The target is a winged helix-turn-helix domain-containing protein: MDSQSEQILKYLQAGNALTPLEALRKFNCLRLGARIYDLRQQGYVINSLIIKDDISGKRYARYSLVSLN

The starting antibody Fv, with each chain numbered sequentially: VH: QVQLQQSGPRLVRPSQTLSLTCAISGDSISNDDNAWSWIRQSPSRGLEWLGRTLYSLFPINDYAVSVKSRITVNPDTSRNQFTLQLNSVTPEDTALYYCARIKLVSIDDDGGYFDYWGQGTLVTVSS VL: QSALTQPASVSGSPGQSITISCTGTSSDGGRYYYFNWYQQHPDKAPKVLLYEASKRASGVSSRFSGSKSGNTASLTISGLQAEDQADYHCSSDTSNEPFVFGGGTKLTVL

Structure prediction before any mutation:
């Protein structure tokens, strides 16, 4: 697992949700969807919530790690 | 109506830098609904995506694995154009080069498609 | 080797339906969430037909339709016409690259 994917995983494991813009700002990650795919292939259960941005009108995914509670 | 007009040399010597320019009319390179890309085509490898620039607060670039160490794509907002620079070319880089617009369908990077293409520039790398 | 496999050629007669397949391999970091299809006539740039496997781009005839199952996308051309004779390219994504292309399919209309 590369350093960027490891940083994303730790952020999600701390209970945070993550969006593409946050991933770009925080982790210099342009392709968050591809990194989430990689984590899912490793067995992590990650939820996707589709959100419409009120200002730009564009849609994006917000990812969160599913808790096993 | 969006048009992409390519320019640049058609013959490049091995080890030199291939440079091409794509001028945009009918759209703005800073329009964050779209991204801007270089693609090449050869009989042996078909179509190959080379790289893209996505303009947001600043340019964000993404490159194909096979050329990542040699490629730069630069936007120029003042001239409404973008360039390809491919360093250290070999005859394997001989191809028909296209610029294209990517119409973005989501912020999450990969859902886009190439909806407008330049006219193509056949670049030969030969001594 | 291309990450996407297409047949090298297909043929059909006017009025028939034909289907072109595009299959991603799982060996090189797979993904293949988004499939696009492009038509290319000789000496011309490609033109987008379908995006997201089945959505038609603006101005594209309803004779072009598409579907996806697993890592395989299909382009179907119904009511085949002489002007459909062209090369057809699929593209998709991998974990490493946002755009990879298949090798192309030459469609001949007999």
């Amino acid at each position: 697992m590369d350093s960027q994917s490891e940083q994303i995983l730790k952020y999600l494991q701390a209970g945070n949700a993550l969006t593409p813009l946050e991933a770009l700002r925080k982790f210099n990650c342009l392709r968050l969807g591809a990194r989430i795919y990689d984590l899912r292939q490793q067995g992590y259960v990650i939820n996707s919530l589709i959100i419409k941005d009120d200002i730009s009108g564009k849609r994006y995914a917000r990812y969160s790690l599913v808790s096993l509670n | 109506q969006v048009q992409l007009q390519q320019s640049g040399p058609r013959l490049v010597r091995p080890s030199q830098t291939l440079s091409l320019t794509c001028a945009i009319s009918g759209d703005s390179i800073s329009n964050d609904d779209n991204a801007w890309s270089w693609i090449r085509q050869s009989p042996s490898r078909g179509l190959e995506w080379l790289g893209r620039t996505l303009y947001s607060l600043f340019p964000i670039n993404d490159y194909a694995v096979s050329v990542k160490s040699r490629i730069t794509v630069n936007p120029d907002t003042s001239r409404n154009q973008f360039t390809l620079q491919l360093n250290s070319v070999t005859p394997e880089d001989t191809a028909l080069y296209y610029c294209a617009r990517i119409k973005l369908v989501s912020i999450d990077d990969d859902g886009g498609y190439f909806d407008y293409w330049g006219q193509g520039t056949l670049v030969t790398v030969s001594s | 080797q291309s990450a996407l496999t297409q047949p090298a050629s297909v043929s059909g007669s006017p009025g028939q339906s034909i289907t072109i397949s595009c299959t991603g391999t799982s060996s090189d970091g797979g993904r293949y969430y988004y499939f696009n299809w492009y038509q290319q006539h000789p000496d011309k740039a490609p033109k987008v037909l379908l995006y997201e496997a089945s959505k038609r781009a603006s101005g594209v005839s309803s004779r072009f339709s598409g579907s996806k199952s697993g890592n395989t996308a299909s382009l179907t051309i119904s009511g085949l016409q002489a002007e459909d004779q062209a090369d057809y390219h699929c593209s998709s994504d991998t974990s490493n690259e946002p755009f990879v292309f298949g090798g192309g399919t030459k469609l001949t209309v007999l």

All structures and binding effects described here are computed predictions rather than laboratory measurements.

## Variant 1

What comes of editing heavy S to I at position 56, I to V at 107 and D to E at 108? Heavy S56 has no stable contact, I107 touches target K58, R59 and Y60, and D108 meets target P20 and Y63.

This variant is predicted to bind more tightly and becomes the current lead. Heavy I56 reaches target L24, V107 moves its backbone hydrogen bond from target R59 to A61, and E108 rests against target A61 and Y63. Added hydrophobic contact may help, though no edit is tested alone.

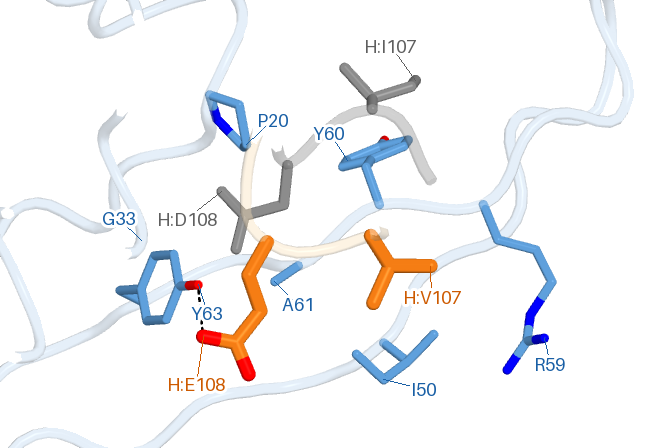
Heavy D to E at 108 and I to V at 107 near target R59, A61 and Y63, with old side chains gray, new ones orange and target residues blue. Dashes in these pictures mark polar contacts in a single prediction; the description keeps to bonds found in a majority of the models.

## Variant 2

Heavy D109 grazes target R31, G33 and A34, and the light G30 backbone hydrogen-bonds to target Y37. What about heavy D to E at position 109 with light G to V at 30?

Binding is predicted to be much weaker. No reliable binding arrangement emerges, so contacts cannot explain why.

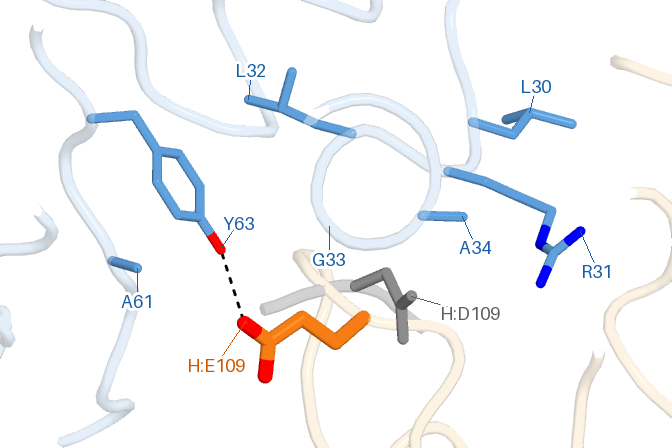
Heavy D to E at 109 beside target R31, G33 and A34.

## Variant 3

What follows from heavy E to T at position 108, D to I at 109 and D to L at 110, plus light D to A at 93? Heavy E108 lies against target A61 and Y63, heavy D109 and D110 brush target R31, and light D93 forms a salt bridge with that arginine.

This is a far poorer predicted binder, with no dependable placement. Removing four acidic side chains may suit this arginine-rich surface badly.

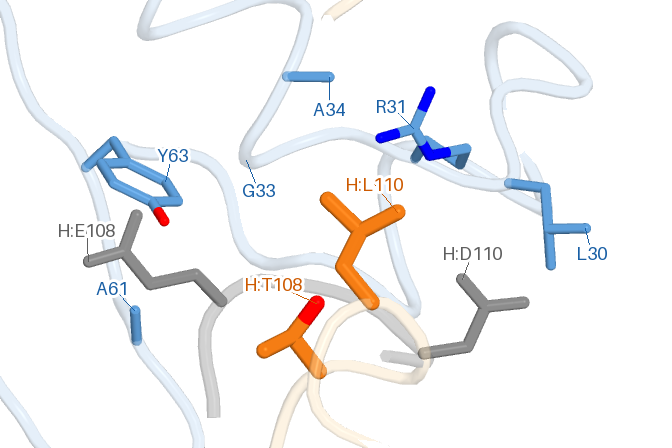
Heavy E to T at 108 and D to L at 110, overlaid on the earlier pose near target R31, A61 and Y63.

## Variant 4

How do heavy I to S at position 56 and E to D at 108 fare with light G to V at 30 and P to A at 98? In order, the old residues contact target L24, A61 and Y63, Y37, and R31.

The variant is expected to be a much weaker binder, and its pose is uncertain. Undoing two earlier edits may contribute.

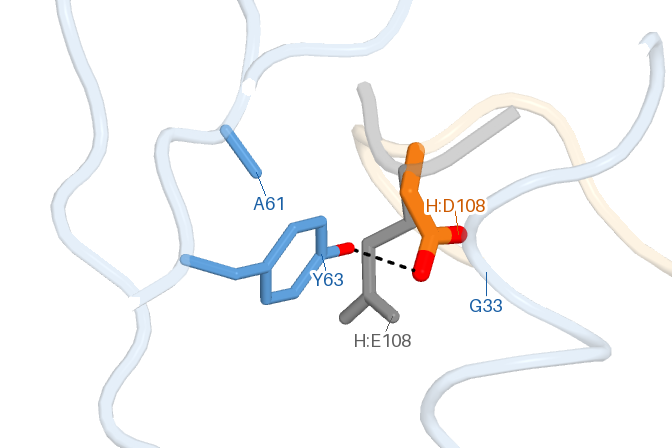
Heavy E to D at 108 near target G33, A61 and Y63.

## Variant 5

Heavy L54 touches target L30. Light R31 lies against target A34 and Y37, near the like-charged target R31, which light E97 skims. What happens with heavy L to F at position 54, light R to I at 31 and light E to D at 97?

It is predicted to bind far more weakly, without a trustworthy pose. Any relief of charge repulsion is apparently outweighed.

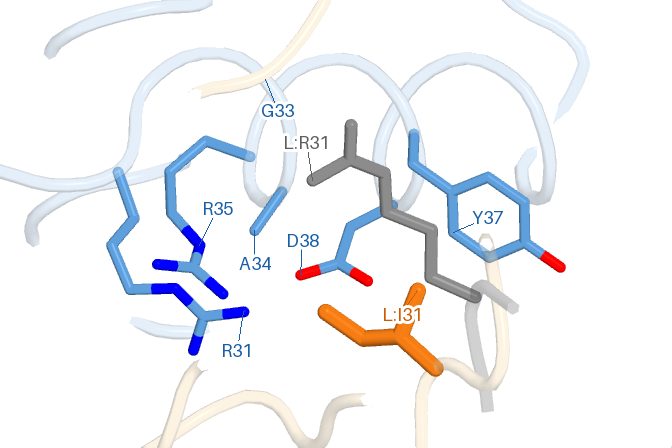
Light R to I at 31 near target R31, A34 and Y37.

## Variant 6

What if heavy D to E at position 109 and light G to V at 30 return alongside light F to Q at 99? Heavy D109 skirts target R31, G33 and A34, light G30 bonds to target Y37, and light F99 has no lasting contact.

The result is a poorer predicted binder. The pose shifts, and none of the new residues holds a contact. Heavy D32 and D33 lose their salt bridges to target K58, and new bonds to target K58 and R59 seemingly fail to compensate.

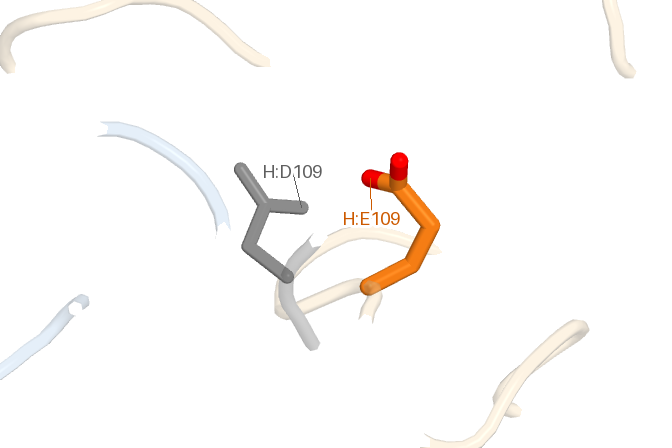
Heavy D to E at 109, with the old binder overlaid on the new pose and no target residue close enough to draw.

## Variant 7

Heavy E108 meets target A61 and Y63, heavy D110 grazes target L30 and R31, and light P98 rests on target R31. What do heavy E to Y at position 108, heavy D to M at 110 and light P to W at 98 do?

Much weaker binding is expected, and the complex cannot be modelled reliably. Extra bulk or lost negative charge could be responsible.

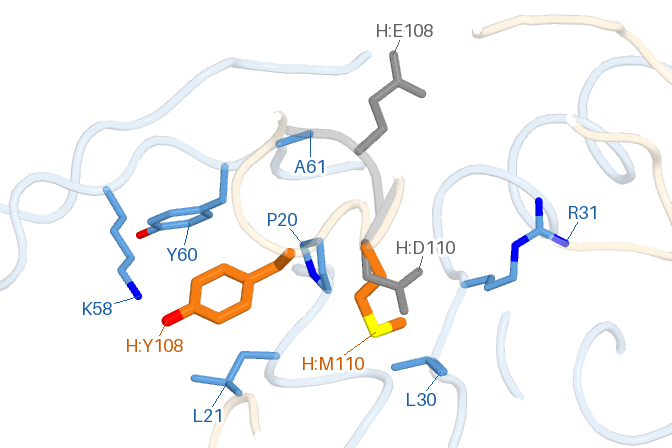
Heavy E to Y at 108 and D to M at 110, overlaid on the earlier pose near target P20, R31 and Y60.

## Variant 8

How about heavy V to M at position 107 and E to Y at 108, with light R to I at 31 and P to L at 98? The old heavy pair lines target R59, Y60, A61 and Y63, while the light pair touches target A34, Y37 and R31.

The variant is a far poorer predicted binder, with no convincing pose. Larger side chains may disturb the backbone pairing with the target strand.

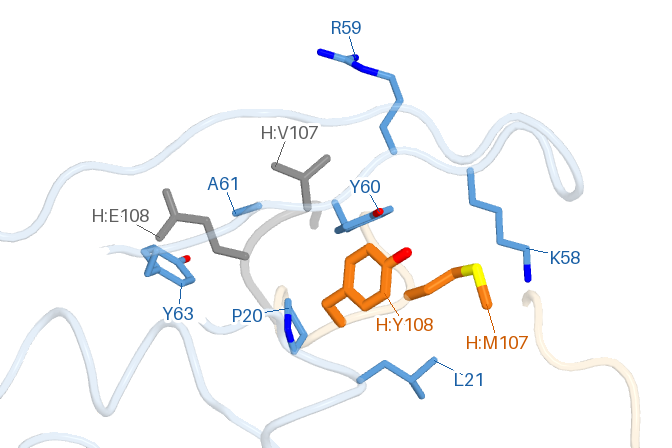
Heavy E to Y at 108 and V to M at 107, overlaid on the earlier pose near target R59, Y60 and Y63.

## Variant 9

Heavy D32 pairs with target K58, heavy L57 touches target L21, L24 and R25, heavy I60 touches target L24 and L30, and light E97 brushes target R31. What results from heavy D to F at position 32, L to M at 57 and I to Y at 60, plus light E to D at 97?

Predicted binding is about the same, so the current lead stays. Heavy F32 loses the salt bridge, M57 keeps only target R25, and Y60 only target L24. Light D97 remains peripheral. New packing between light S95 and target Y37 may offset the losses.

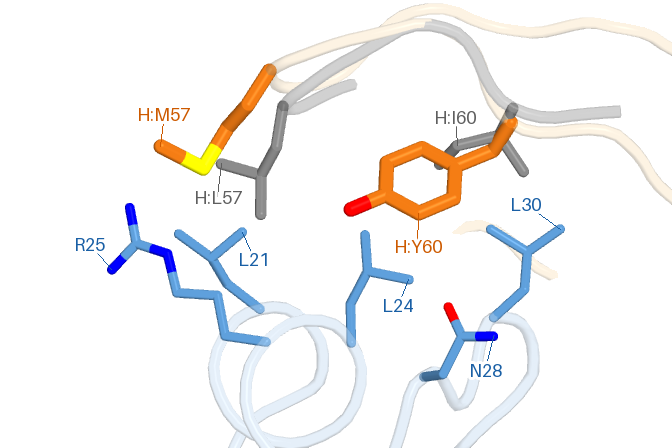
Heavy L to M at 57 and I to Y at 60 near target L21, L24, R25 and L30.

## Variant 10

What is the effect of light G to F at position 30, R to Y at 31 and S to R at 95? Light G30 and R31 both contact target Y37, and S95 makes backbone hydrogen bonds with target R31 and R35.

It is expected to be a much weaker binder, and no clear pose emerges. The rings may crowd the target helix, or its arginines may repel the new one.

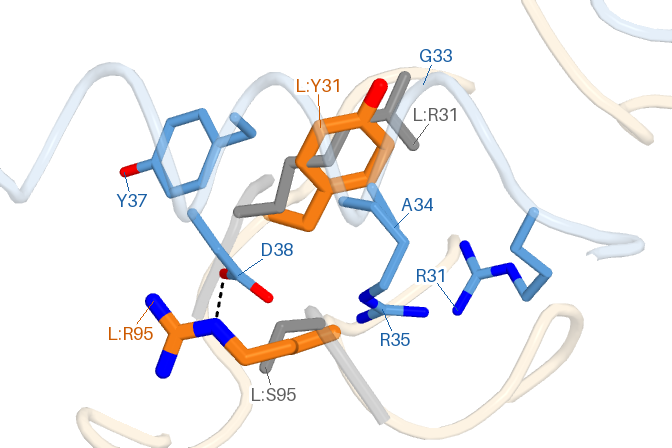
Light R to Y at 31 and S to R at 95 near target R31, R35 and Y37.

## Variant 11

Heavy D33 forms a salt bridge with target K58, I60 covers target L24 and L30, and E108 meets target A61 and Y63. Where do heavy D to G at position 33, I to P at 60 and E to D at 108 take the design?

It is predicted to bind much more weakly, with its placement unresolved. Glycine and proline may reshape the loops while removing useful contacts.

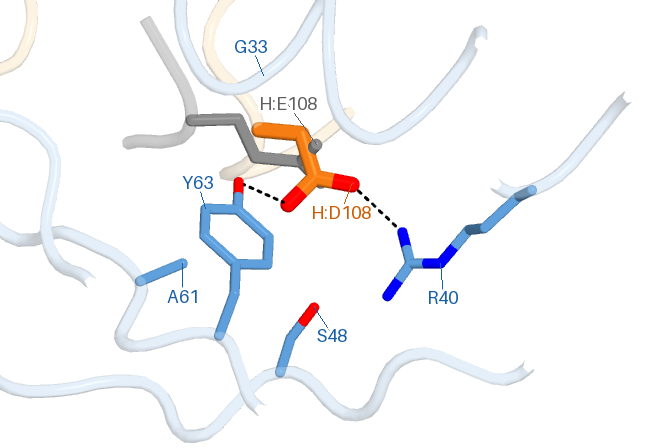
Heavy E to D at 108 near target R40, S48 and Y63.

## Variant 12

What about heavy V to R at position 105 and G to F at 111, with light Y to F at 34 and P to A at 98? Only light P98 has a steady contact, against target R31.

This is a better predicted binder and becomes the current lead. Heavy F111 settles against target A34 and Y37, and light F34 also meets Y37, while heavy R105 and light A98 make only glancing contact. The pose shifts, moving the heavy D32 salt bridge from target K58 to R59. Aromatic packing around target Y37 plausibly helps, although the edits share the credit.

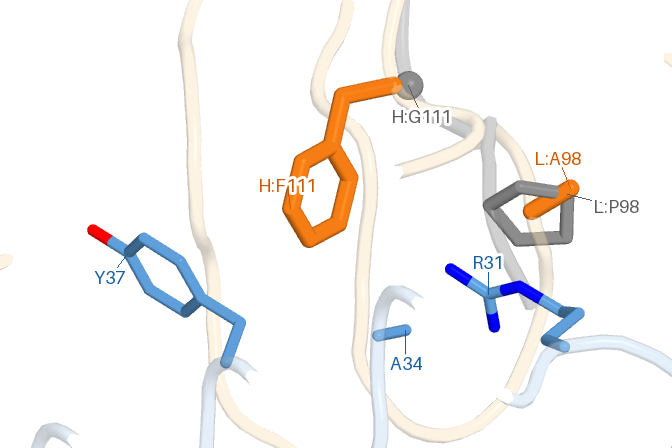
Heavy G to F at 111 and light P to A at 98 near target R31, A34 and Y37, with the old binder overlaid on the new pose.

## Variant 13

Heavy V107 now touches target I50 and R59, while light Y33 hydrogen-bonds to target R35 and D38 and leans on Y37. How do heavy V to W at position 107 and light Y to A at 33 perform?

Far weaker binding is predicted. Heavy W107 adds contact with target Y60, but light A33 scarcely reaches target Y37, and hydrogen bonds elsewhere to target R31, R59 and Y63 disappear. Losing the tyrosine's ring and hydroxyl is a likely cause, though tryptophan's bulk may also matter.

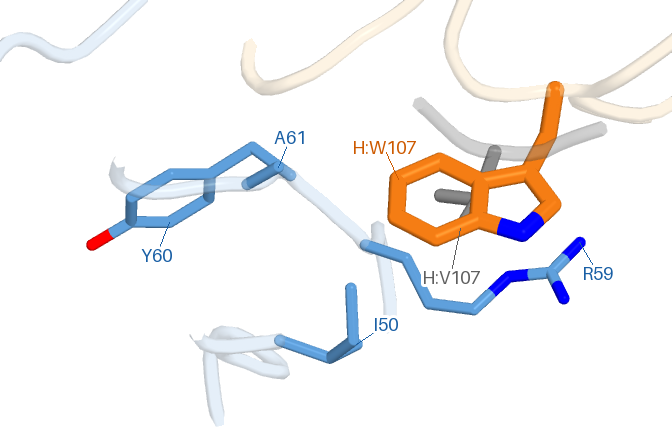
Heavy V to W at 107 near target I50, R59 and Y60.

## Variant 14

What happens with heavy F to I at position 58 and light G to V at 30? Heavy F58 sits against target L21 and L24, and light G30 now has no stable contact.

The variant is expected to be a stronger binder and becomes the current lead. Heavy I58 keeps target L21, light V30 makes no lasting contact, and heavy E108 gains packing against target S48. The smaller heavy side chain may let the binder settle, but the contacts offer no clear explanation.

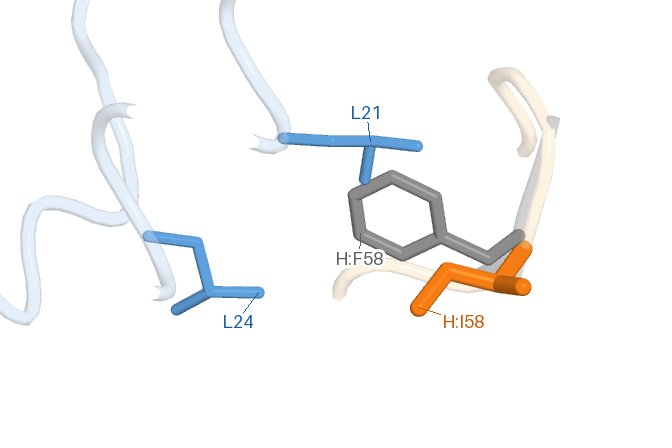
Heavy F to I at 58 beside target L21 and L24.

## Variant 15

Heavy D32 and light R31 form salt bridges with target R59 and D38 respectively, heavy I60 touches target L21 and L30, and light S95 skims target R31 and R35. What comes of heavy D to T at position 32 and I to W at 60, with light R to A at 31 and S to V at 95?

This is a much poorer predicted binder. Heavy W60 reaches target P20, L21 and L24, and light V95 meets target R35, but both salt bridges vanish. Their loss may outweigh the added packing and a new bridge from light D93 to target R31.

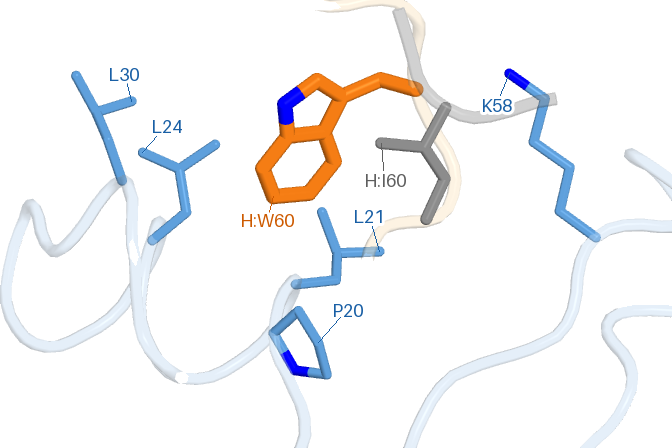
Heavy I to W at 60 near target P20, L21 and L24, with the old binder overlaid on the new pose.

## What does this target want?

The best design, predicted to bind far more tightly than the start, carries the edits of variants 1, 12 and 14: VH: QVQLQQSGPRLVRPSQTLSLTCAISGDSISNDDNAWSWIRQSPSRGLEWLGRTLYILIPINDYAVSVKSRITVNPDTSRNQFTLQLNSVTPEDTALYYCARIKLRSVEDDFGYFDYWGQGTLVTVSS VL: QSALTQPASVSGSPGQSITISCTGTSSDGVRYYFFNWYQQHPDKAPKVLLYEASKRASGVSSRFSGSKSGNTASLTISGLQAEDQADYHCSSDTSNEAFVFGGGTKLTVL

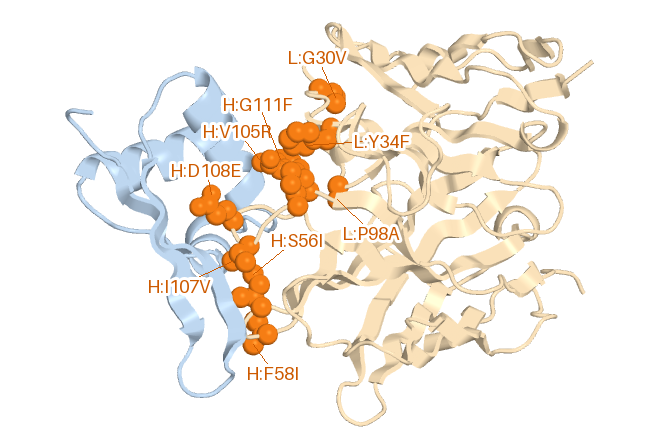
The final complex, with the target pale blue, the binder pale orange and side chains that differ from the start as orange spheres.

The predictions favor aromatic rings at heavy 111 and light 33 and 34, gathered around target Y37. They favor aliphatic side chains at heavy 56, 57, 58 and 60 against target P20, L21, L30 and Y60, and a compact valine at heavy 107 against target I50, R59 and Y60.

Complementary charges complete the modelled interface: heavy D32 and D33 with target R59, heavy E108 with target R40, heavy D110 with target R31, and light R31 with target D38.

The predictions argue against stripping acids from heavy 108 to 110, enlarging heavy 107, or replacing light R31 or Y33. Those edits all come in combinations, so their individual costs remain uncertain.